# Edits to a minibinder against a Kocuria flava enzyme

The target is a mycothiol-dependent enzyme of the maleylpyruvate isomerase family from Kocuria flava.

Target sequence: MPWIGPPLGAAMMASARIMEIFAHGQDVRDALGLPPAASPRLRHVAHLAVAARDYAFAQRRMDPPTEPFRVELTHKDETWTWGPADAAQRVHGAALDFALLATRRRHRQDCAVSAEGPDADAWLDVVQAYAGPPGPGREPGSAIR

Starting binder: MDVEFLFDIFEDDPELFLGLSQRKFARVYREAARLYRENDGEPVEEPTDEELAAAYRQMRAYFRRRNQ

Co-folded model of the target and the binder:
């Protein structure tokens, strides 16, 4: 599927491919009845979702927030961060769960991610790591955690 | 999701493929394609049983060569 969102450099095109393999690989895992698997490559999926924040709001005809968020995602014994440490609005949680949310492979209610601030809270309902329309997504409680 | 994209998924995580029989591979593909349609809202062209059998044999041959 060609990228139809904002123009991308070579690094972002490689990240889009990683995102597609993760998302569709999860469809295979769900078909096998296997739980999601974390990997260091999830950092690229998360980066796409963070970089596309304003695009995700625009896809739902919402005004994007005017200030950056702080995003803190845990993967094993590491914390991956984006945005200013002193940002008023924040998102934190498991990197795997954030990647599942951002690719629509899990519903927010099934993901271990939290938001502080009204715009960050709204973002967790619209976050997407892919280009194109938002699509229907996964129903709550419909997949193996 | 087409059959060639499954190759990339299994290359990324060979353990997902290595335990599959031909029949289970076909079942997994069809279920994964259904989930893809539900998650992304896009139609998926369904391969024939013959195309799935050929894809399975190709993937088995590929992984046997890589393990030598």
């Amino acid at each position: 599927m060609p990228w139809i969102g904002p123009p991308l450099g070579a690094a972002m095109m490689a990240s889009a491919r990683i995102m597609e393999i993760f998302a569709h690989g999860q469809d295979v895992r769900d078909a096998l009845g296997l739980p999601p698997a974390a990997s260091p490559r999830l950092r690229h999926v998360a980066h796409l979702a963070v970089a596309a924040r304003d695009y995700a709001f625009a896809q739902r005809r919402m005004d994007p927030p005017t200030e950056p968020f702080r995003v803190e995602l845990t993967h094993k014994d590491e914390t991956w961060t984006w945005g200013p440490a002193d940002a008023a609005q924040r998102v934190h949680g498991a990197a795997l769960d954030f990647a599942l949310l951002a690719t629509r492979r899990r519903h927010r209610q099934d993901c271990a991610v939290s938001a502080e601030g009204p715009d960050a809270d709204a973002w967790l309902d619209v976050v997407q790591a892919y280009a194109g329309p938002p699509g229907p997504g996964r129903e709550p409680g419909s997949a193996i955690r | 999701m087409d059959v060639e994209f499954l190759f990339d998924i299994f290359e990324d995580d060979p353990e997902l493929f290595l335990g599959l029989s031909q029949r289970k591979f076909a079942r997994v593909y069809r279920e994964a394609a259904r989930l893809y349609r539900e998650n992304d809202g896009e139609p998926v062209e369904e391969p024939t049983d013959e195309e799935l059998a050929a894809a399975y044999r190709q993937m088995r041959a590929y992984f046997r060569r890589r393990n030598q």

All structures and outcomes described here come from computational predictions of the binding interface, not from measurements.

1. The edit p.Phe10Gly, in the binder's first helix, leaves predicted binding about level with the starting design, which remains the reference. Removing the ring removes its contact with target Val28, but binder Leu6 now meets that valine. Similarly, binder Glu4 takes over from Asp8 in pairing with target Arg17. Neighbours appear to compensate for the losses.

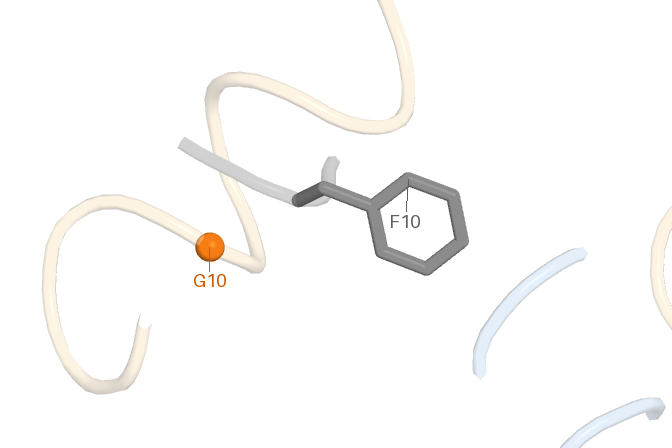
The p.Phe10Gly site, with the old residue gray and the new orange; target residues, otherwise blue, are too distant to be drawn. Throughout, dashed lines are the polar contacts of just the one model drawn; the description keeps to bonds found in a majority of the models.

2. One turn or so earlier in that helix, p.Phe5Ile is predicted to improve binding. Isoleucine lies against the same target residues as phenylalanine: Arg17, Glu20, Ile21 and His24. Nearby, contact with target Ile21 passes from binder Asp12 to Asp8. The contacts alone hardly explain the gain, though a compact aliphatic group may fit better than a ring. This mutant becomes the reference.

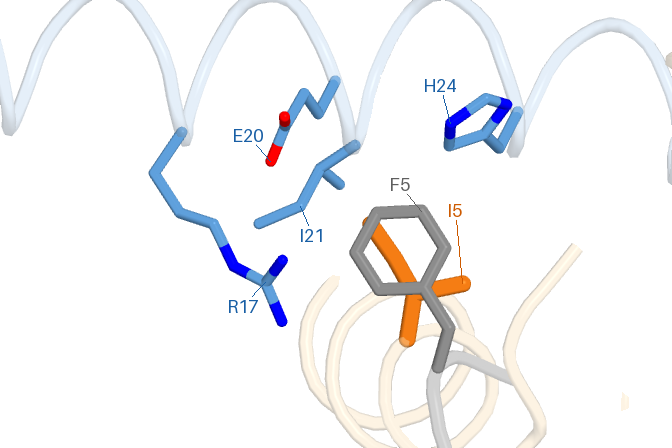
The p.Phe5Ile edit among target Arg17, Glu20, Ile21 and His24.

3. Combining p.Pro14Gln in helix 2 with p.Glu31Lys and p.Asn39Ala in helix 3 makes little difference to predicted binding, so the reference stands. Binder position 14 has no persistent target partner, and position 31 touches target Ala31 with either charge. Binder Ala39 gives up asparagine's hydrogen bonds to target Asp27 and Arg138 but retains the backbone bond to Gly137, suggesting that the side-chain amide is dispensable.

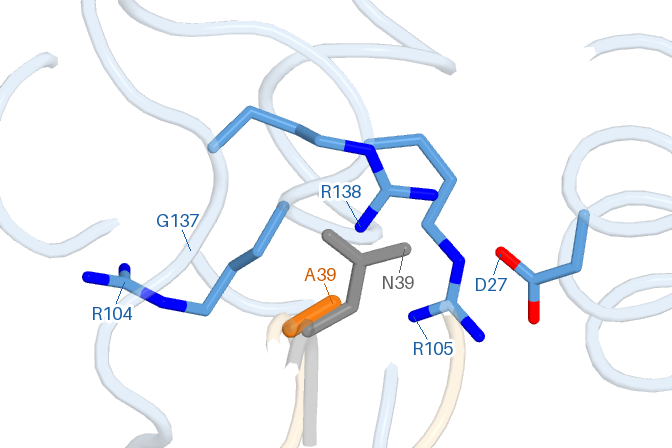
The p.Asn39Ala edit with target Asp27, Arg105, Gly137 and Arg138.

4. Together, p.Phe10Trp, p.Asp12Phe and p.Val28Ile are predicted to impair binding severely, and are dropped. Binder Trp10 loses the contact with target Val28, while binder Ile28, in helix 3, reaches target Ala31 as well as Leu32. Binder Phe12 rests against target Ile21 and Arg41 but cannot keep aspartate's salt bridge to that arginine. Added bulk or lost charge could be responsible.

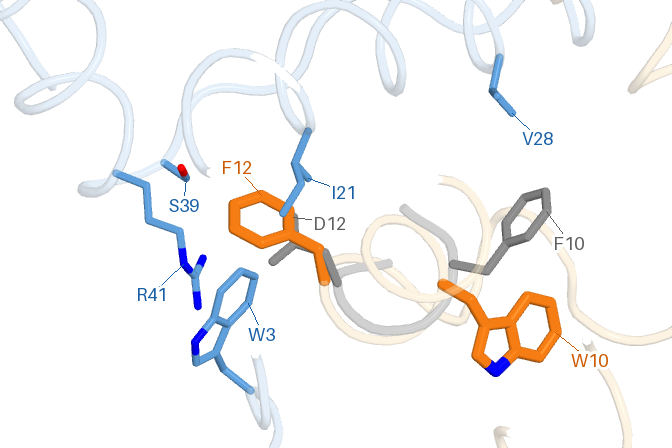
The p.Asp12Phe and p.Phe10Trp edits with target Ile21, Val28 and Arg41.

5. Predicted binding improves with p.Ile9Val, p.Leu35Ser and p.Tyr36Ser, and all three enter the reference. In helix 1, Val9 keeps target Ile21, His24 and Gly25 but no longer reaches Val28. In helix 3, Ser35 retains only target Asp27, letting go of Asp30 and Ala31, and Ser36 merely grazes target His24, where tyrosine leaned. Smaller side chains may let the helices settle more comfortably, although their individual shares are unresolved here.

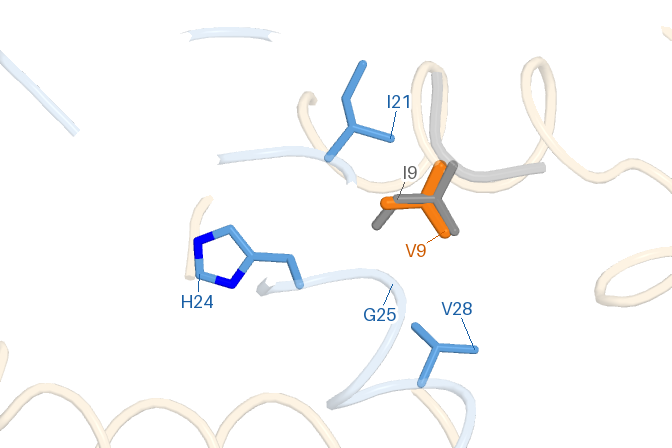
The p.Ile9Val edit beside target Ile21, His24, Gly25 and Val28.

6. The mutant carrying p.Met1Ile, p.Asp13Asn, p.Asn39Thr and p.Asp40Glu is predicted to bind less well and is set aside. Neutral Asn13, in the loop after helix 1, loses the salt bridge to target Arg29. Yet binder Ile1 adds target Val28, Thr39 hydrogen-bonds to target Arg138, and Glu40 bonds to target His24 while still pairing with Arg105. These gains may be outweighed in helix 1, where Ile5, Asp8 and Val9 all lose contacts.

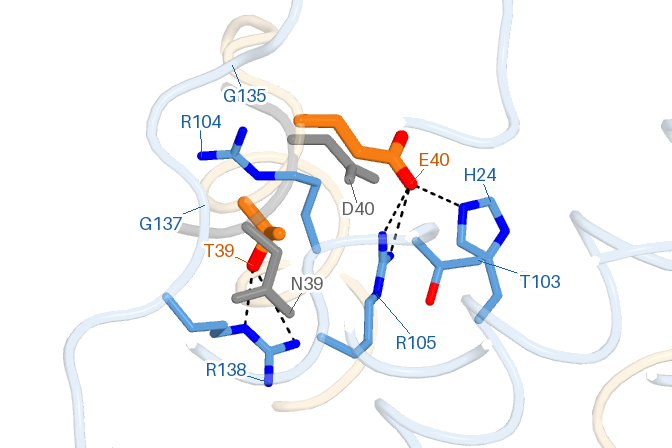
The p.Asn39Thr and p.Asp40Glu edits with target His24, Arg105 and Arg138.

7. The set p.Asp8Glu, p.Asp13Asn, p.Glu38Asp and p.Asp40Pro is predicted to impair binding, leaving the reference in place. Binder Glu8 preserves the pairing with target Arg17, and position 38 stays peripheral. However, binder positions 13 and 40 lose their salt bridges to target Arg29 and Arg105, respectively. Proline may also distort the end of helix 3, since neighbouring Asn39 releases target Asp27 and Arg105.

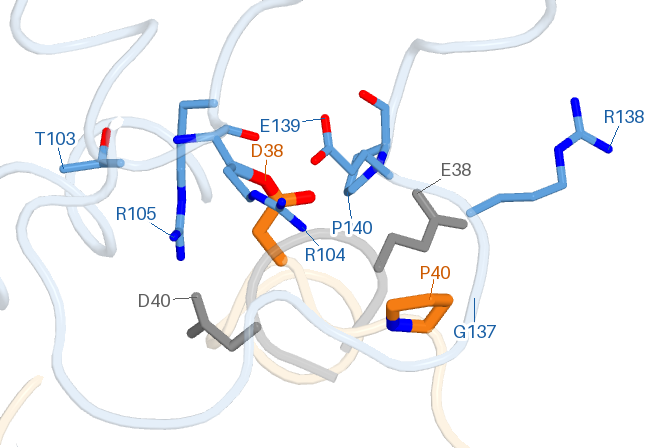
The p.Asp40Pro and p.Glu38Asp edits near target Arg105, Gly137 and Arg138.

8. Taken together, p.Asp12Gln, p.Asn39Ala, p.Asp40Thr and p.Val44Ser are predicted to improve binding, giving a new reference. Binder Gln12 touches target Arg41 without the former salt bridge, and loop position 44 remains free. Binder Ala39 sits against target Arg104 and Arg105, while Thr40 trades a salt bridge with target Arg105 for contact with Tyr130. Binder Ser36 now hydrogen-bonds to that arginine, and Ser35 makes a backbone hydrogen bond with target Arg138. The end of helix 3 seems better seated, but no single edit can be credited.

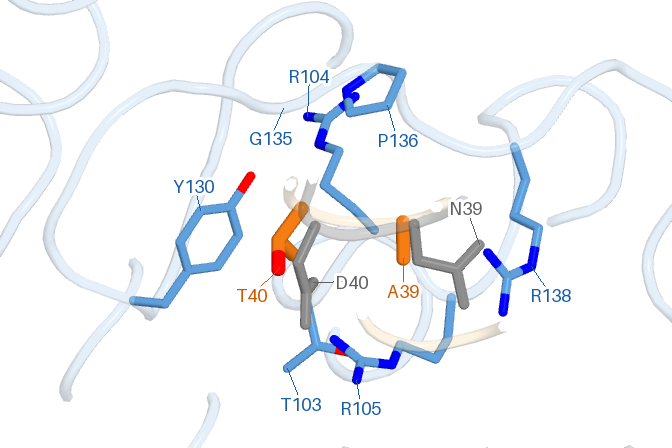
The p.Asn39Ala and p.Asp40Thr edits with target Arg104, Arg105 and Tyr130.

9. With p.Ile5Tyr, p.Leu6Met and p.Thr40Val, predicted binding falls sharply, and none is kept. Binder Tyr5 hydrogen-bonds to target Glu20 but abandons Arg17 and Ile21, and binder Val9 also leaves that isoleucine. Binder Met6 engages target Val28 more fully, and Val40 stays on target Tyr130. A ring at position 5 is the likeliest culprit, consistent with the earlier preference for isoleucine over phenylalanine.

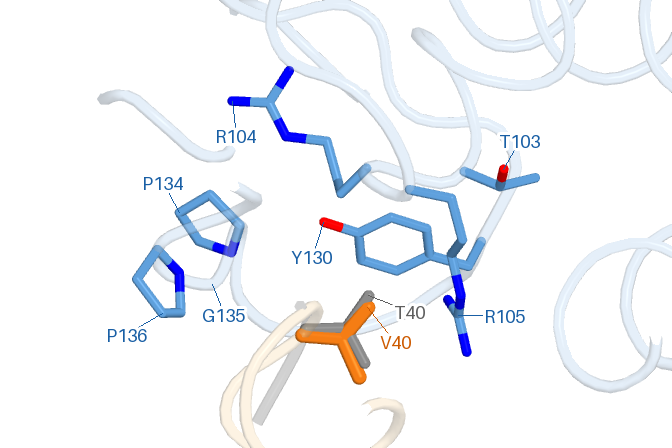
The p.Thr40Val edit near target Arg105, Tyr130 and Pro134.

10. On its own, p.Glu31Asp leaves predicted binding essentially unchanged and is not adopted. The shorter helix 3 side chain only brushes target Ala31, so that contact seems to matter little. The salt bridge from binder Asp13 to target Arg29 also disappears, which cautions against blaming its loss alone for mutants 6 and 7.

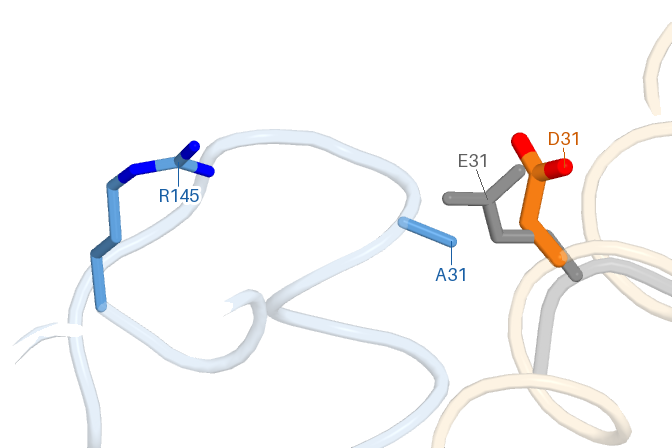
The p.Glu31Asp edit with target Ala31 and Arg145.

11. The reversion p.Ser36Tyr is predicted to impair binding greatly, so serine stays. Tyrosine returns to target His24 at the expense of the hydrogen bond to target Arg105. Along helix 3, Ala32 loses target Val28 and Ser35 loses its bond to target Arg138, as though the ring props the helix away from the surface.

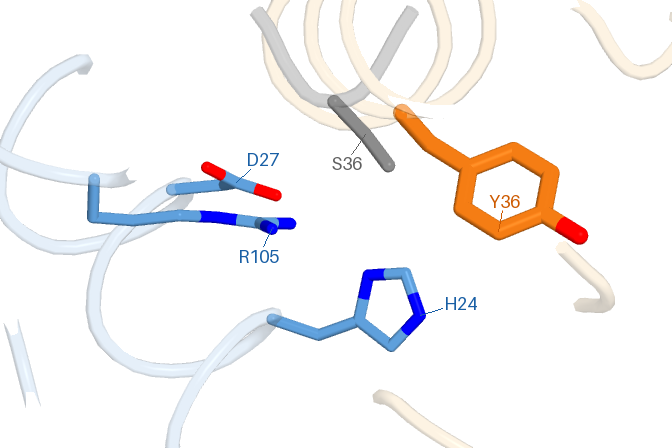
The p.Ser36Tyr edit among target His24, Asp27 and Arg105.

12. At the same position, p.Ser36Glu causes a large drop in predicted binding and is discarded. Glutamate could in principle pair with target Arg105, but it lies against target His24, which loses its hydrogen bond to binder Glu42. Crowding is a plausible cause, perhaps compounded by repulsion from target Asp27.

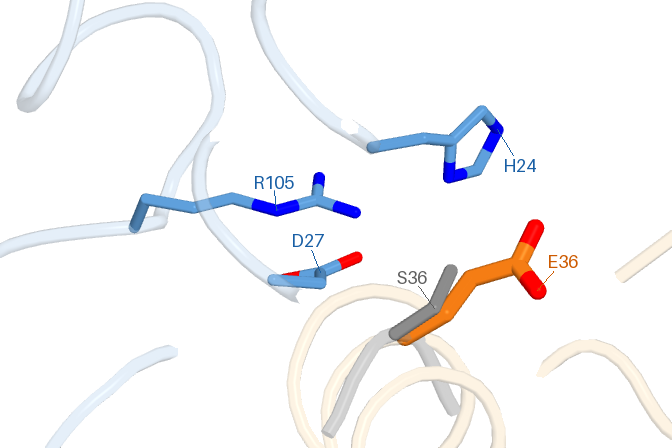
The p.Ser36Glu edit among target His24, Asp27 and Arg105.

13. Predicted binding holds steady with p.Ser36Gly, and the reference is retained. Glycine also forfeits the hydrogen bond to target Arg105, only skimming that residue and Asp27, while binder Gln12 gains a bond to target Arg41. Read alongside tyrosine and glutamate, this suggests that small size matters more at position 36 than the hydroxyl does.

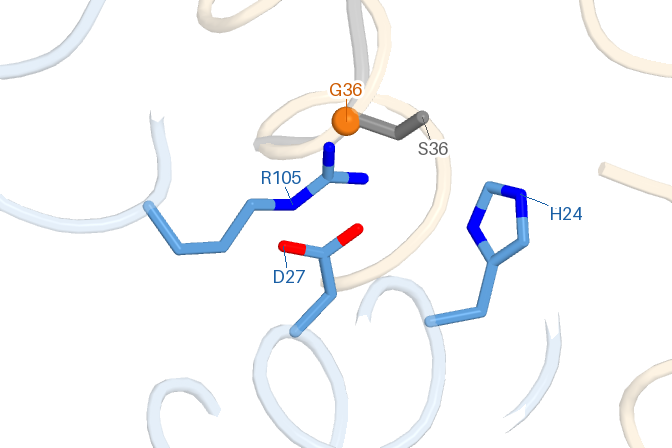
The p.Ser36Gly edit among target His24, Asp27 and Arg105.

14. A turn earlier in helix 3, p.Ala32Val is neutral for predicted binding and is not carried forward. Valine covers target Asp27 and Val28, as alanine does. Binder Leu16 gains contact with target Val28 while binder Phe10 loses it, so the interface appears to absorb the extra methyl groups through small adjustments.

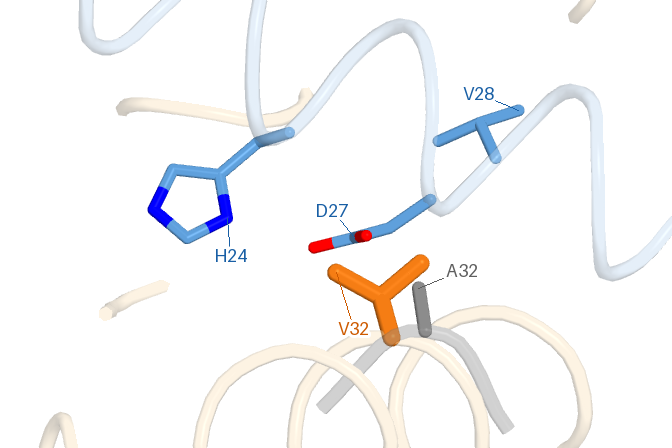
The p.Ala32Val edit beside target His24, Asp27 and Val28.

15. The edit p.Glu38Ala has no appreciable effect on predicted binding, and the reference stands. Both side chains sit at the fringe of the target loop around Pro136 and Gly137. Hydrogen bonds from binder Ser35 to target Arg138 and binder Glu42 to target His24 vanish, implying that neither is essential.

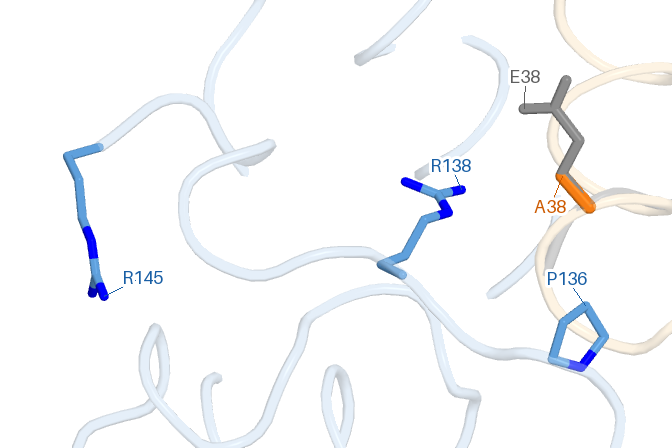
The p.Glu38Ala edit near target Pro136, Arg138 and Arg145.

16. Back in helix 1, p.Asp8Val is predicted to impair binding severely and is rejected. Valine still touches target Ile21 but cannot form aspartate's salt bridge with target Arg17. Binder Ile5 and Val9 both come off target Ile21, and Ile5 also leaves target Glu20. The charge pair may therefore position this stretch of helix for hydrophobic packing.

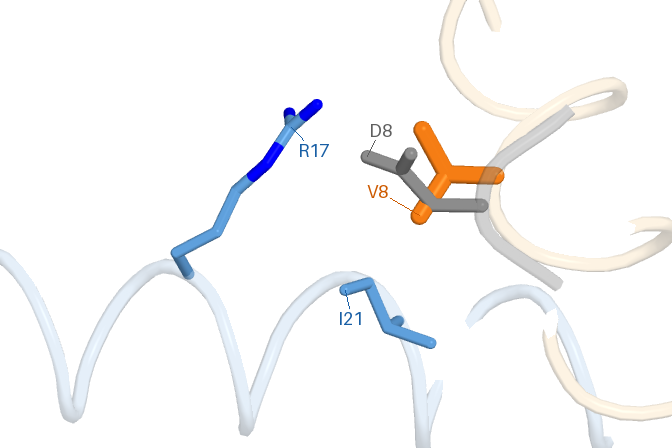
The p.Asp8Val edit with target Arg17 and Ile21.

17. Predicted binding weakens with p.Ile5Lys, p.Ser36Gln, p.Gly41Gln and p.Glu42Arg, so the reference is unchanged. Binder Lys5 pairs with target Glu20 but loses Arg17 and Ile21, and binder Gln36 swaps the bond to target Arg105 for contact with His24. In the following loop, Gln41 stays marginal and Arg42 bonds to the backbone of target Ala131 instead of His24. The new polar contacts probably cannot offset poorer fit at positions 5 and 36.

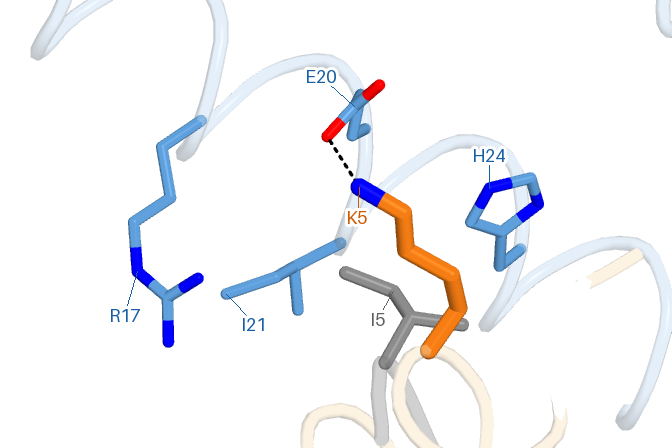
The p.Ile5Lys edit among target Arg17, Glu20, Ile21 and His24.

18. Jointly, p.Asp8Met, p.Glu31Gln, p.Arg34Glu and p.Ala39Pro are predicted to impair binding greatly, and are not retained. The binder shifts on the target, although its positions 31 and 34 see no change in contacts. Binder Met8 touches target Arg17 without a salt bridge, and helix 1 sheds the same packing as with valine. Binder Pro39, which has no amide hydrogen, loses the backbone bond to target Gly137 and moves to Gly135. Either change could drive the shift.

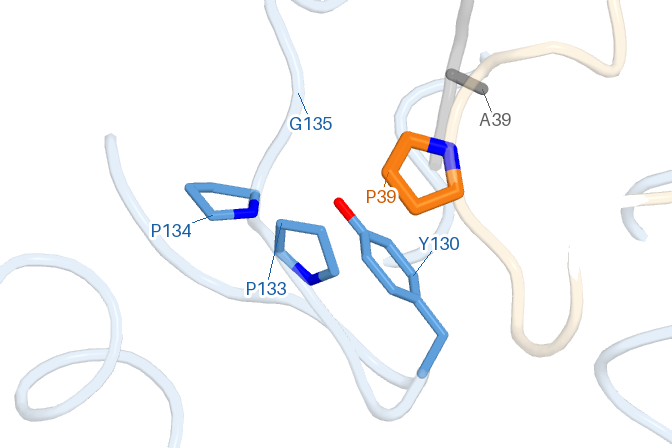
The p.Ala39Pro edit near target Tyr130, Pro133, Pro134 and Gly135.

19. Reversing a helix 3 charge with p.Arg37Glu leaves predicted binding much the same, and the edit is not kept. Arginine only grazes target Pro136, and glutamate finds no lasting partner. Binder Glu42 again loses its bond to target His24 without evident cost.

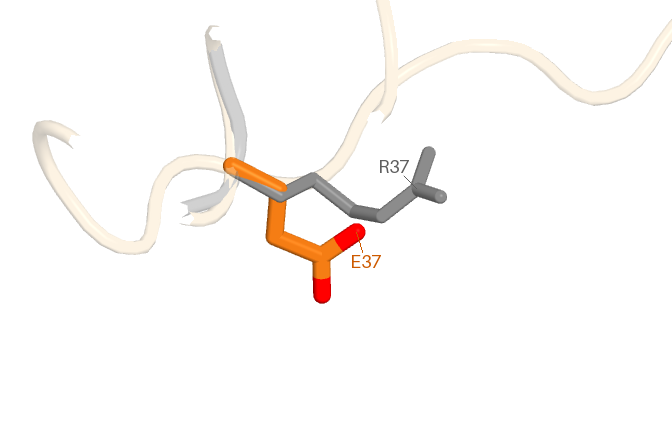
The p.Arg37Glu edit, with no target residue near enough to be drawn.

The best design overall is mutant 8, which carries p.Phe5Ile, p.Ile9Val, p.Asp12Gln, p.Leu35Ser, p.Tyr36Ser, p.Asn39Ala, p.Asp40Thr and p.Val44Ser. It is predicted to bind far better than the starting design, and its interface is modelled with confidence.

Final binder: MDVEILFDVFEQDPELFLGLSQRKFARVYREAARSSREATGEPSEEPTDEELAAAYRQMRAYFRRRNQ

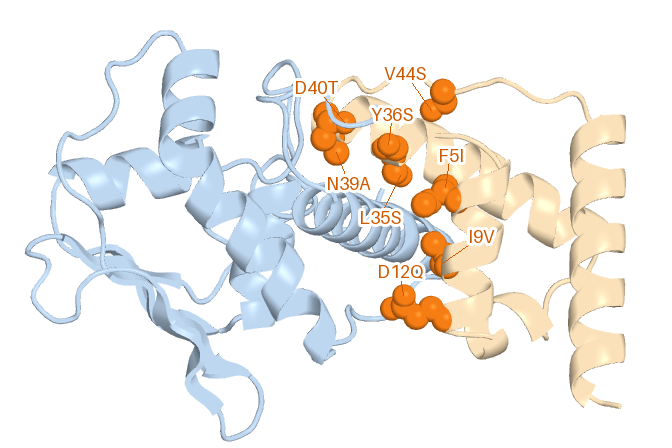
The final complex, with the target pale blue, the binder pale orange and side chains that differ from the start as orange spheres.

Against this target, the predictions favor two anchoring regions. In binder helix 1, compact aliphatic residues, Ile5 and Val9, cover the surface around target Ile21, while an acid at position 8 pairs with target Arg17. In helix 3, they favor a very small residue at position 36, beside target His24, Asp27 and Arg105. Binder Ser35, Ala39 and Thr40 complete this region, meeting target Asp27, the Gly137 backbone and Tyr130, respectively, though their support comes only from combined edits. Binder positions 10, 31, 32, 37 and 38 tolerate the single edits tried.

The predictions argue against hydrophobic replacements for binder Asp8, large side chains at position 36 and aromatic rings at position 5, and less certainly against lysine at 5 or proline at 39. Overall, they favor side chains that let both helices sit snugly over ones that simply add contacts.